# Designing a minibinder for a DUF4351 domain-containing protein

The target is a DUF4351 domain-containing protein from a Myxococcales bacterium.

Target sequence: MLAETLGNILDERHEKGREEGLQEGEARGIAKGREEGREEGEARGIAKGREEGLLKGLQKGEARGIAKGRVEGALSSLLKLVEMKFGTIGEADKERLAQLDSDQVTRALSRILTANTLADIF

Starting binder sequence: SNFEFVKIALFAIKKLFKIDPELLKRQKEDLAEAIEKAEKGDFSEENRELLKELKKAIEEEDIEKVLEILEKLVS

This is the structural model for those sequences.
């Protein structure tokens, strides 16, 4: 329940907001430009190309932000599992966990299922 | 451990697989072992069967099947 809530909140907010805003803005811009500059399509082609390039850049930035958020979300789940299983941990152990990359977080998540001590998950 | 603990861990792993599916290939053996051990918990027969299917899909490196089964387990 809590892990689903944390992961879903982060993923849904990132994906929904960006997709809706970008799609709506592009459609309106294209429609207006076609009505006003059709005979001089070269000028519209340049503006359209810049708009499409900006949209692609925002999409790439959003994808990277989603990936970073998913790793941070997985780390939060791991910290929660650690606290559920072992209780409050010290700042040094929190710092060790915060430094883990995605491979290390995945291993820790699998190991905590059967870990007897905190050291077992590293 | 109870199944809620397992669900939290599997939910987090599912999110990581969506970012980097190659994690499955790199960690196949560790993941399969962890699922096999989790299988021994006192869970519903449905969840136990899904864990068995998950272990098999992990061993086959079938990322699409793994994600499908993870979705059922964490729903």
């Amino acid at each position: 329940m809590l892990a689903e809530t944390l992961g879903n909140i982060l993923d849904e907010r990132h994906e929904k907001g960006r997709e809706e805003g970008l799609q709506e803005g592009e459609a309106r811009g294209i429609a207006k430009g076609r009505e006003e500059g059709r005979e001089e399509g070269e000028a519209r082609g340049i503006a359209k190309g810049r708009e499409e390039g900006l949209l692609k850049g925002l999409q790439k930035g959003e994808a990277r932000g989603i990936a970073k958020g998913r790793v941070e979300g997985a780390l939060s789940s791991l910290l929660k599992l650690v606290e559920m299983k072992f209780g409050t941990i010290g700042e040094a152990d929190k710092e060790r966990l915060a430094q883990l990359d995605s491979d290390q977080v995945t291993r820790a998540l699998s190991r905590i299922l059967t870990a007897n001590t905190l050291a077992d998950i590293f | 451990s109870n199944f809620e603990f397992v669900k939290i861990a599997l939910f987090a792993i599912k999110k990581l697989f969506k970012i980097d599916p190659e994690l499955l290939k790199r960690q196949k053996e560790d993941l399969a072992e962890a699922i096999e051990k989790a299988e021994k918990g006192d869970f519903s027969e449905e969840n136990r069967e899904l864990l068995k299917e998950l272990k098999k899909a992990i061993e086959e490196e079938d990322i699409e099947k793994v994600l499908e089964i993870l979705e059922k387990l964490v729903s």

All structures and binding effects described here are computational predictions, and none was measured in an experiment.

## Contacts on binder helices 1 and 2

What happens when the binder's helix 2 receives D30E? Predicted binding improves. D30 forms a salt bridge with target R107, and E30 keeps it while also pairing with and lying against target R111. The extra methylene probably lets one carboxylate reach both arginines. This variant becomes the reference, the best design so far and the basis for the next step.

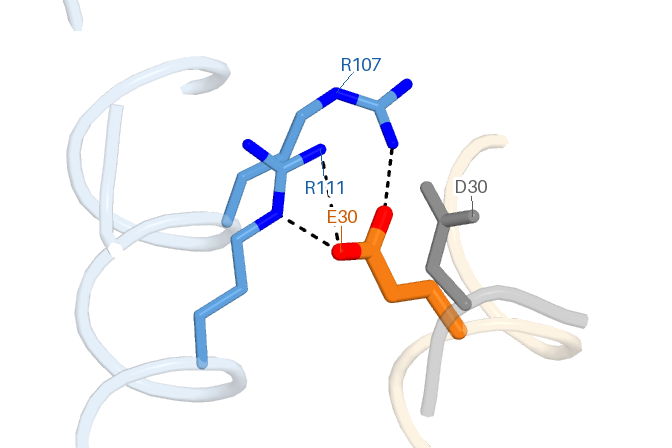
D30E beside target R107 and R111, with the old side chain in gray, the new one in orange and target residues in blue. Dashes in these pictures mark polar contacts in a single prediction; the discussion ignores those that don't recur across predictions.

How does the binder respond to F5D+R26S+I35Q+K37L? Predicted binding falls sharply, and the complex can no longer be modelled reliably. In the reference, F5 on helix 1 rests against target L81, M84, K85, I112 and L113. On helix 2, R26 pairs with target D103, I35 grazes L113 and K37 meets T114. Putting a charge in a largely hydrophobic patch and removing a salt bridge could both be costly, but this step cannot separate the four mutations.

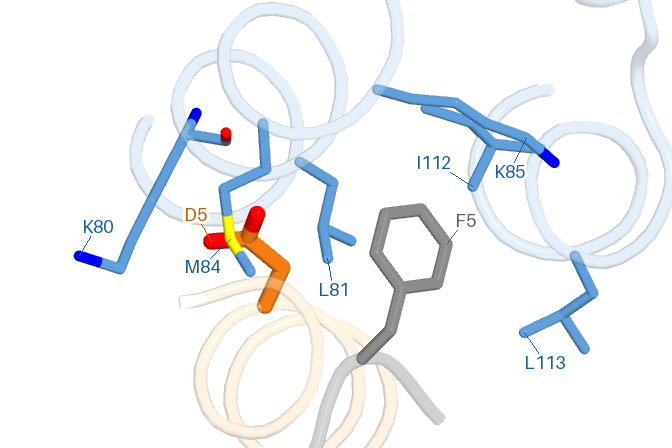
F5D laid onto the earlier design's pose, with target L81, M84, K85, I112 and L113.

What does L16K do on helix 1? It greatly reduces predicted binding. L16 fits among target V71, A74, S102, V105 and T106. Lysine keeps only the A74 contact and a hydrogen bond to S102, and the binder shifts on the target. This mostly nonpolar site seems to suit a branched hydrocarbon much better than a charged chain.

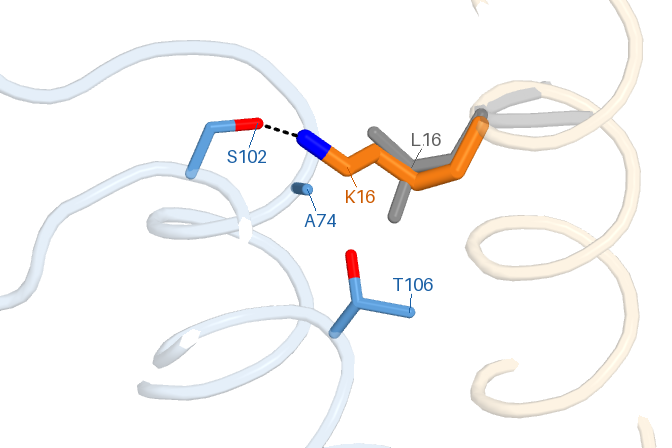
L16K near target A74, S102 and T106, with the old binder laid onto the new pose.

What follows from Q27W on helix 2? Predicted binding is reduced. Q27 hydrogen-bonds to the side chain of target D103 and to the backbone of D103 and R107, while lying against T106 and R107. Tryptophan keeps the packing and the side-chain bond but loses both backbone bonds, and binder E30 loses its bridge to R107. A few nonpolar contacts appear elsewhere, apparently too little to replace the polar network around the amide.

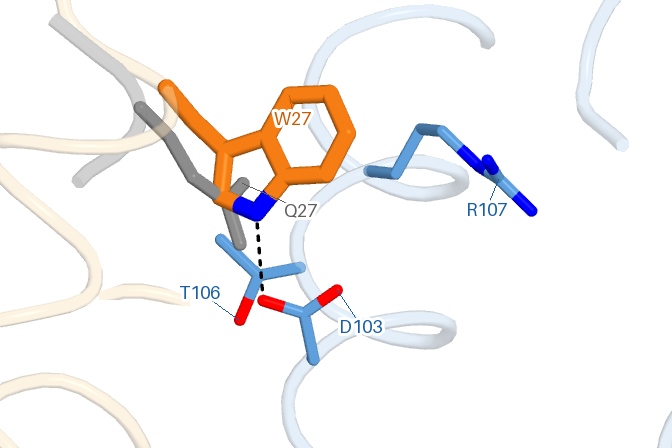
Q27W with target D103, T106 and R107.

## Helix 2 and the target's C-terminal region

Farther along helix 2, what is the effect of A38V? The mutation improves predicted binding. Alanine only just reaches target L113, whereas valine settles against it, probably filling a small hydrophobic gap with its two extra methyl groups. A38V joins D30E in the reference.

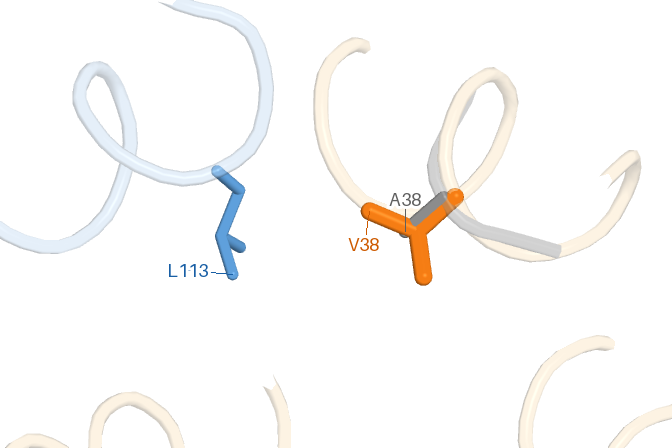
A38V beside target L113, with the old binder laid onto the new pose.

How does the binder fare with E30R? Predicted binding drops. In the current reference, E30 forms a salt bridge with target R111. Arginine makes contact with target R107 and S110, but brings its positive charge close to R111. Trading attraction for repulsion is the likely cost, and E30 stays.

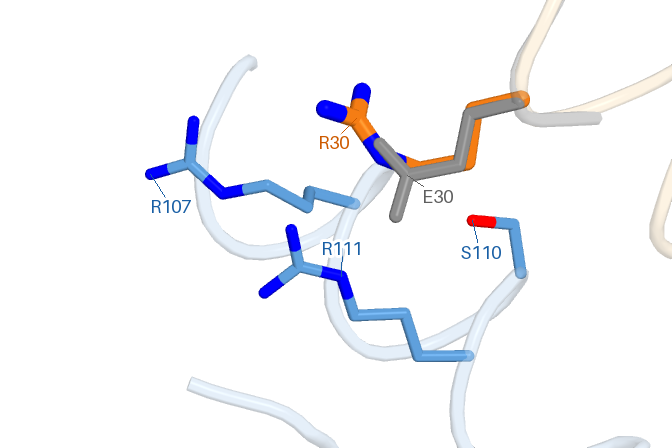
E30R with target R107, S110 and R111, the old binder laid onto the new pose.

What comes of K7H+A12S+L23M+E30S? Predicted binding is much reduced. Binder position 7 has no lasting target contact with either side chain. S12 keeps alanine's contacts with target A74 and L109 and adds a hydrogen bond to S77, while M23 meets S102 and T106 in place of D103. S30 gives up the R111 salt bridge and only brushes S110. That loss fits the earlier results at position 30, though any of the other mutations may contribute.

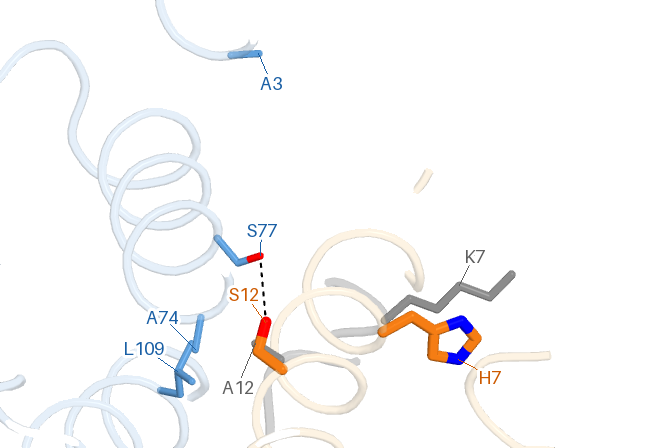
A12S and K7H with target A3, A74, S77 and L109.

What does the binder make of I35P? Here predicted binding declines steeply. I35 makes only slight contact with target L113 and proline makes no steady contact, a small difference for so large an effect. Proline lacks the backbone NH that a helix needs for hydrogen bonding, so it may disturb helix 2 and the interface residues it carries.

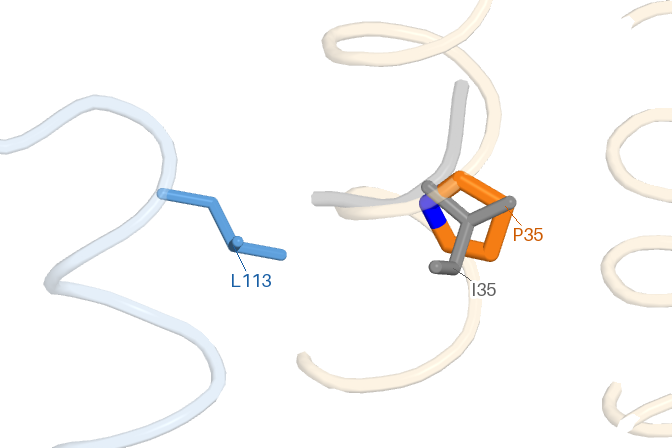
I35P near target L113.

## Around target D103 and T106

How does F17H on helix 1 affect the design? It brings a large reduction in predicted binding. F17 just grazes target T106, and histidine has no stable contact with the target, although binder I13 and L23 now reach T106. These contacts do not explain the outcome. One possibility is that phenylalanine supports the binder's own hydrophobic core better than the more polar histidine.

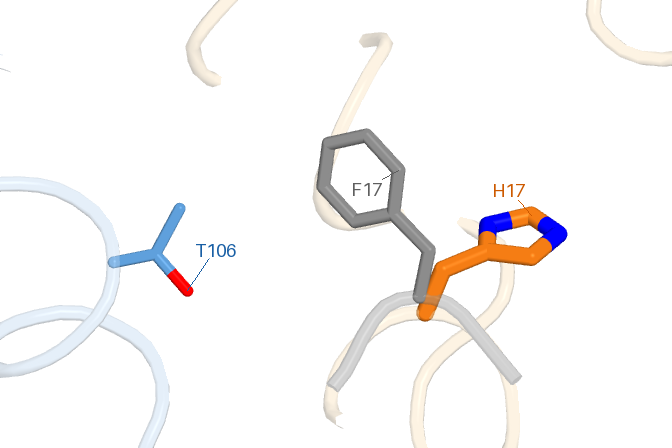
F17H near target T106.

And what of R26Y on helix 2? Predicted binding is reduced. R26 forms a salt bridge with target D103, while the neutral tyrosine loses it and merely skims R107. A positive partner for D103 appears to be worth more here than an aromatic ring.

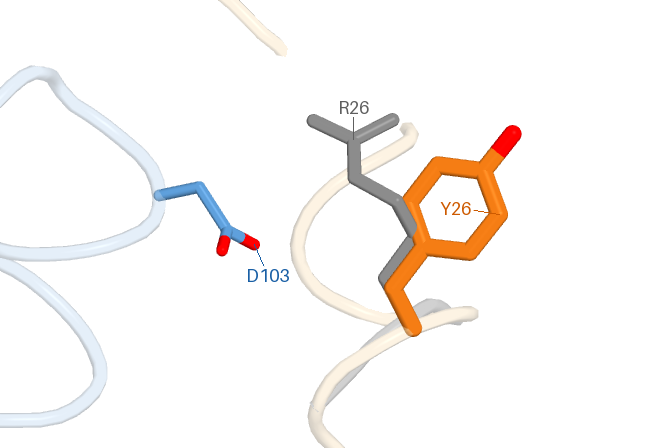
R26Y near target D103.

Where does I8L+F17Y+A34V+K37R leave the binder? The combination lowers predicted binding. I8 contacts target S77, K80, L81 and M84, of which leucine keeps only the latter two. Y17 grazes T106 as phenylalanine does, V34 makes fuller contact with S110 and L113 than alanine, and R37 adds a hydrogen bond to T114. Elsewhere, binder Q27 loses its bond to the backbone of target R107. The losses may outweigh the gains, but no single mutation can be blamed.

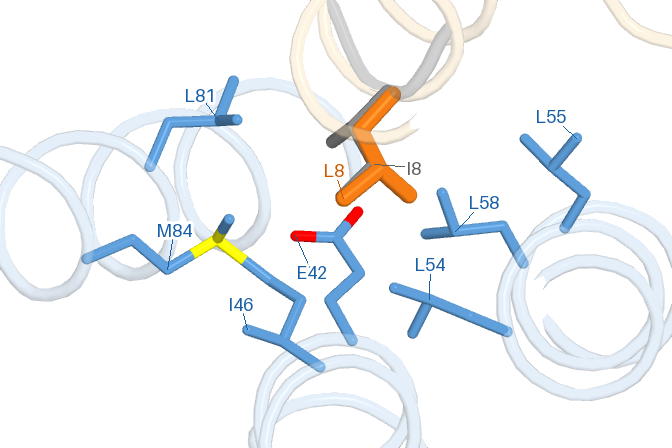
I8L with target L81, M84 and surrounding residues, the old binder laid onto the new pose.

## Along helix 1

What difference does V6I make? Predicted binding is essentially unchanged. Both valine and isoleucine only brush target L113, so the added methyl group finds no new contact. The reference keeps V6.

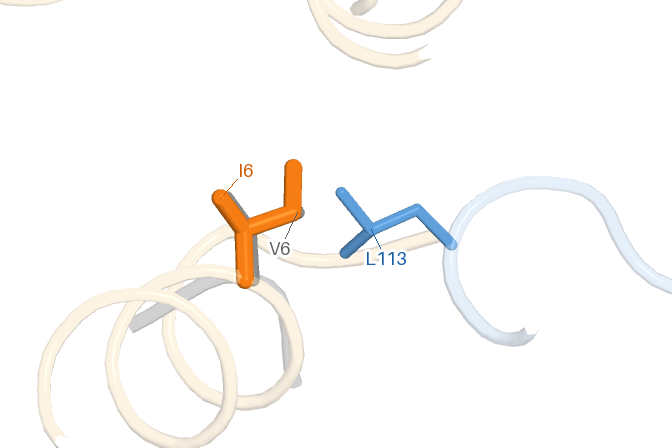
V6I near target L113.

How does E4S play out? It leaves predicted binding about the same. Neither side chain holds a steady contact with the target, so the charge here probably matters little. Binder K18 loses its contact with target R70 at no evident cost, and the mutation is not carried forward.

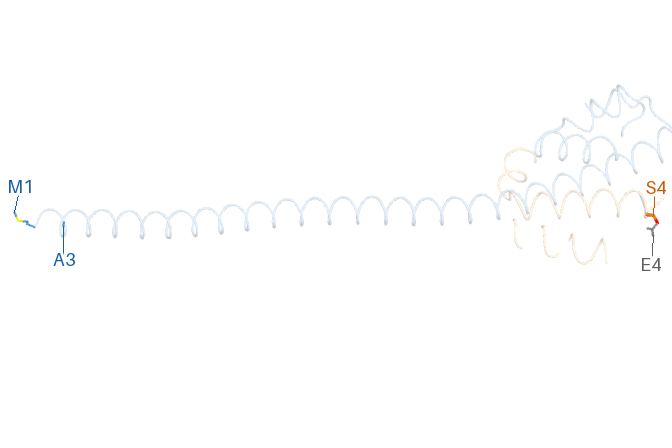
E4S with target M1 and A3.

What is the result of I13D? Predicted binding is greatly reduced, and no dependable binding arrangement emerges. In the reference, I13 lies against target L109. Aspartate would remove that hydrophobic contact and probably bury a charge without a partner, which is costly because a carboxylate must give up its bound water.

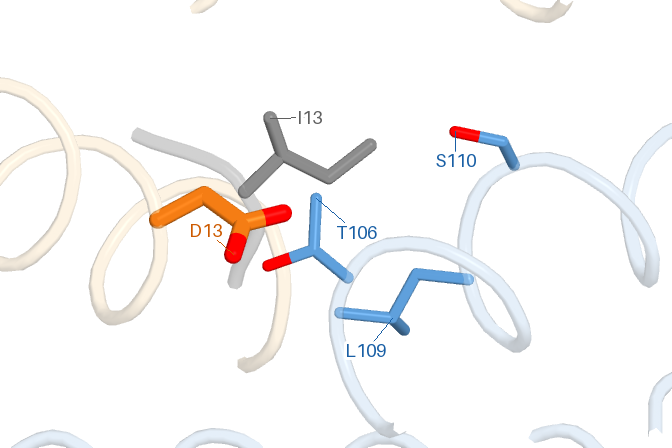
I13D laid onto the earlier design's pose, with target T106, L109 and S110.

What happens with F5M? There is no appreciable change in predicted binding. Methionine keeps phenylalanine's contacts with target L81, M84 and K85 but loses I112, while binder E30 and A34 gain contacts with target R107 and S110. The patch seems to accept a sizeable nonpolar side chain whether or not it is aromatic. F5 remains in the reference.

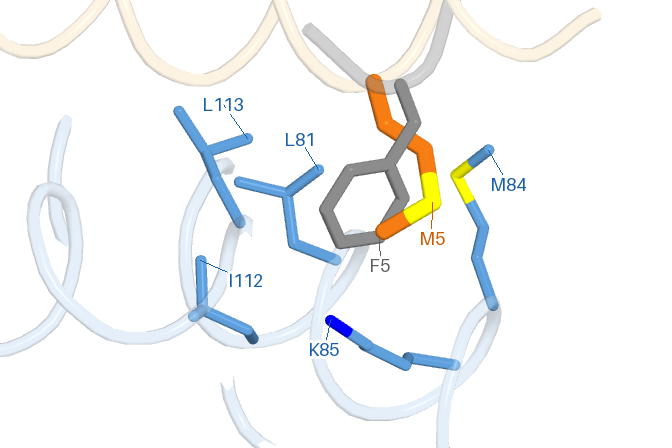
F5M with target L81, M84, K85, I112 and L113.

How does the design respond to A12G+K15L+I19V+A34N? Together they improve predicted binding. K15 only skims target R70, whereas L15 lies along R70, G73 and A74 and removes a positive charge from beside the arginine. V19 keeps isoleucine's contacts with A67 and R70 and adds V71. G12 makes lighter contact with A74 and L109 than alanine does, which may let the helices sit closer. On helix 2, N34 turns a glancing contact with target S110 into packing and a hydrogen bond. The credit belongs to the group, and all four mutations enter the reference.

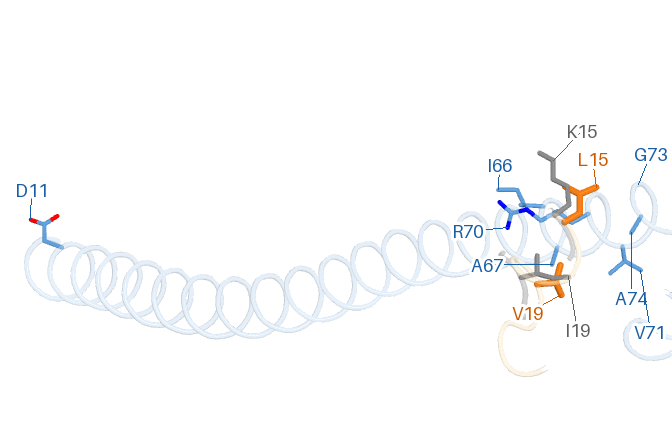
I19V and K15L with target A67, R70, V71, G73, A74 and neighboring residues.

## Facing target L109 to T114

What does V38D do on helix 2? Predicted binding suffers a large reduction. Aspartate still lies against target L113, as valine does, but presents a charge to a hydrocarbon surface. Together with the gain from A38V, this suggests that the chemistry of this contact matters as well as its presence.

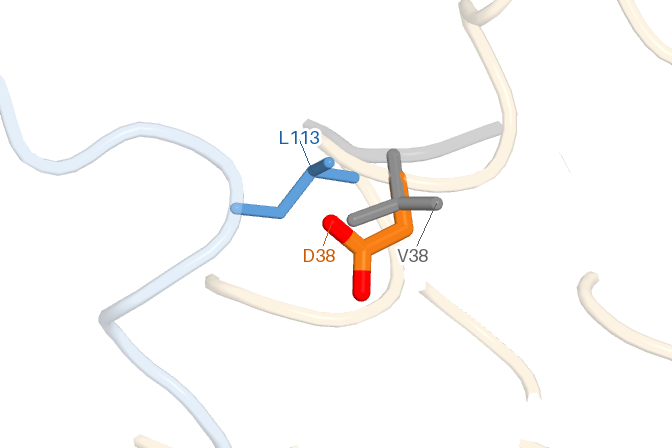
V38D beside target L113, with the old binder laid onto the new pose.

What about G12L on helix 1? It reduces predicted binding substantially. Glycine sits lightly against target A74, S77 and L109. Leucine presses on S77 and L109, and the binder shifts: its F5 loses target L113 and its I8 loses S77 and M84, while new contacts form with target L55, Q59 and I66. There seems to be too little room for a bulky side chain in the original arrangement.

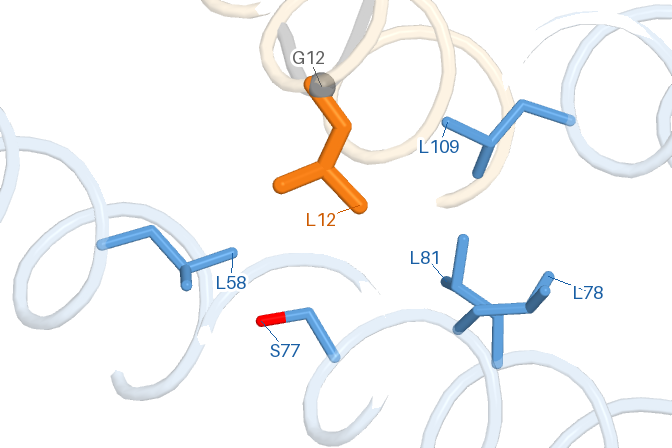
G12L with target L58, S77, L78, L81 and L109, the old binder laid onto the new pose.

What changes with K37E on helix 2? Predicted binding stays about level. Both side chains rest against target T114, which is uncharged and seems indifferent to the reversal. The reference keeps K37.

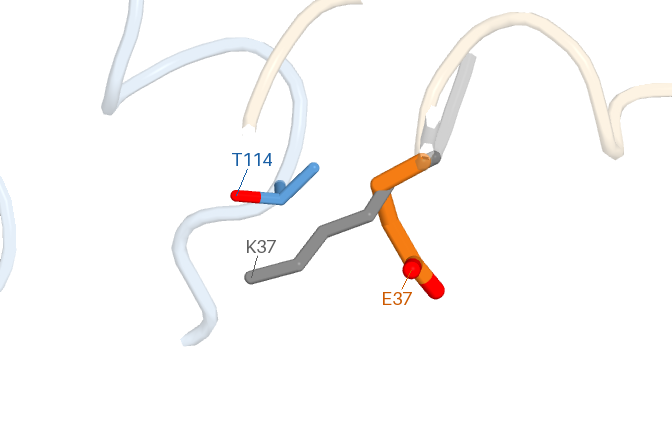
K37E beside target T114.

## The interface as a whole

The best design overall carries A12G+K15L+I19V+D30E+A34N+A38V. Its predicted binding is greatly improved over the start, and its interface is modelled with confidence.

Final binder sequence: SNFEFVKIALFGIKLLFKVDPELLKRQKEELAENIEKVEKGDFSEENRELLKELKKAIEEEDIEKVLEILEKLVS

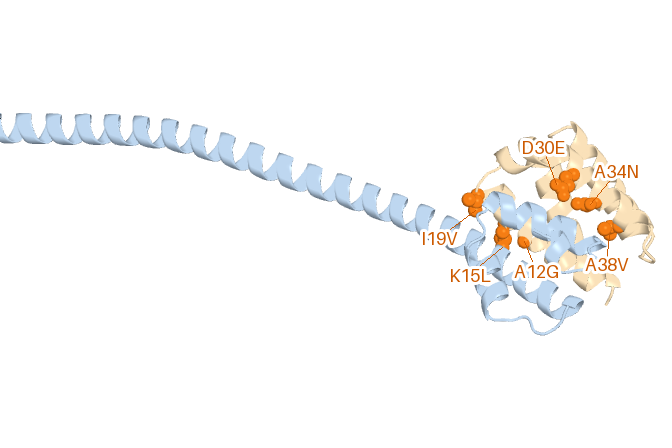
The final complex, with the target in pale blue, the binder in pale orange and the side chains that differ from the start as orange spheres.

On binder helix 1, the predictions favor a hydrophobic face. It needs a sizeable nonpolar residue such as phenylalanine or methionine at position 5 against target L81 and M84, with I8 alongside, I13 against target L109, and L16 among target V71, A74 and V105. Position 12 is best kept small. L15 and V19 near target R70 belong to the favored design, as does N34 by target S110, though their benefit, like that of G12, is seen only in combination.

On helix 2, the predictions favor matched polar partners: R26 for target D103, Q27 for the hydrogen bonds around D103, and E30 for target R107 and R111. A compact hydrophobic residue, V38, suits target L113. Binder positions 4, 6 and 37 tolerate the single mutations tried.

The predictions argue against charges at the nonpolar positions 13, 16 and 38, a positive charge at 30, bulk at 12, and the aromatic replacements tried at 26 and 27. They also favor keeping F17 and avoiding proline at 35, even though these positions hardly meet the target, probably because the binder must hold its own shape to present the rest.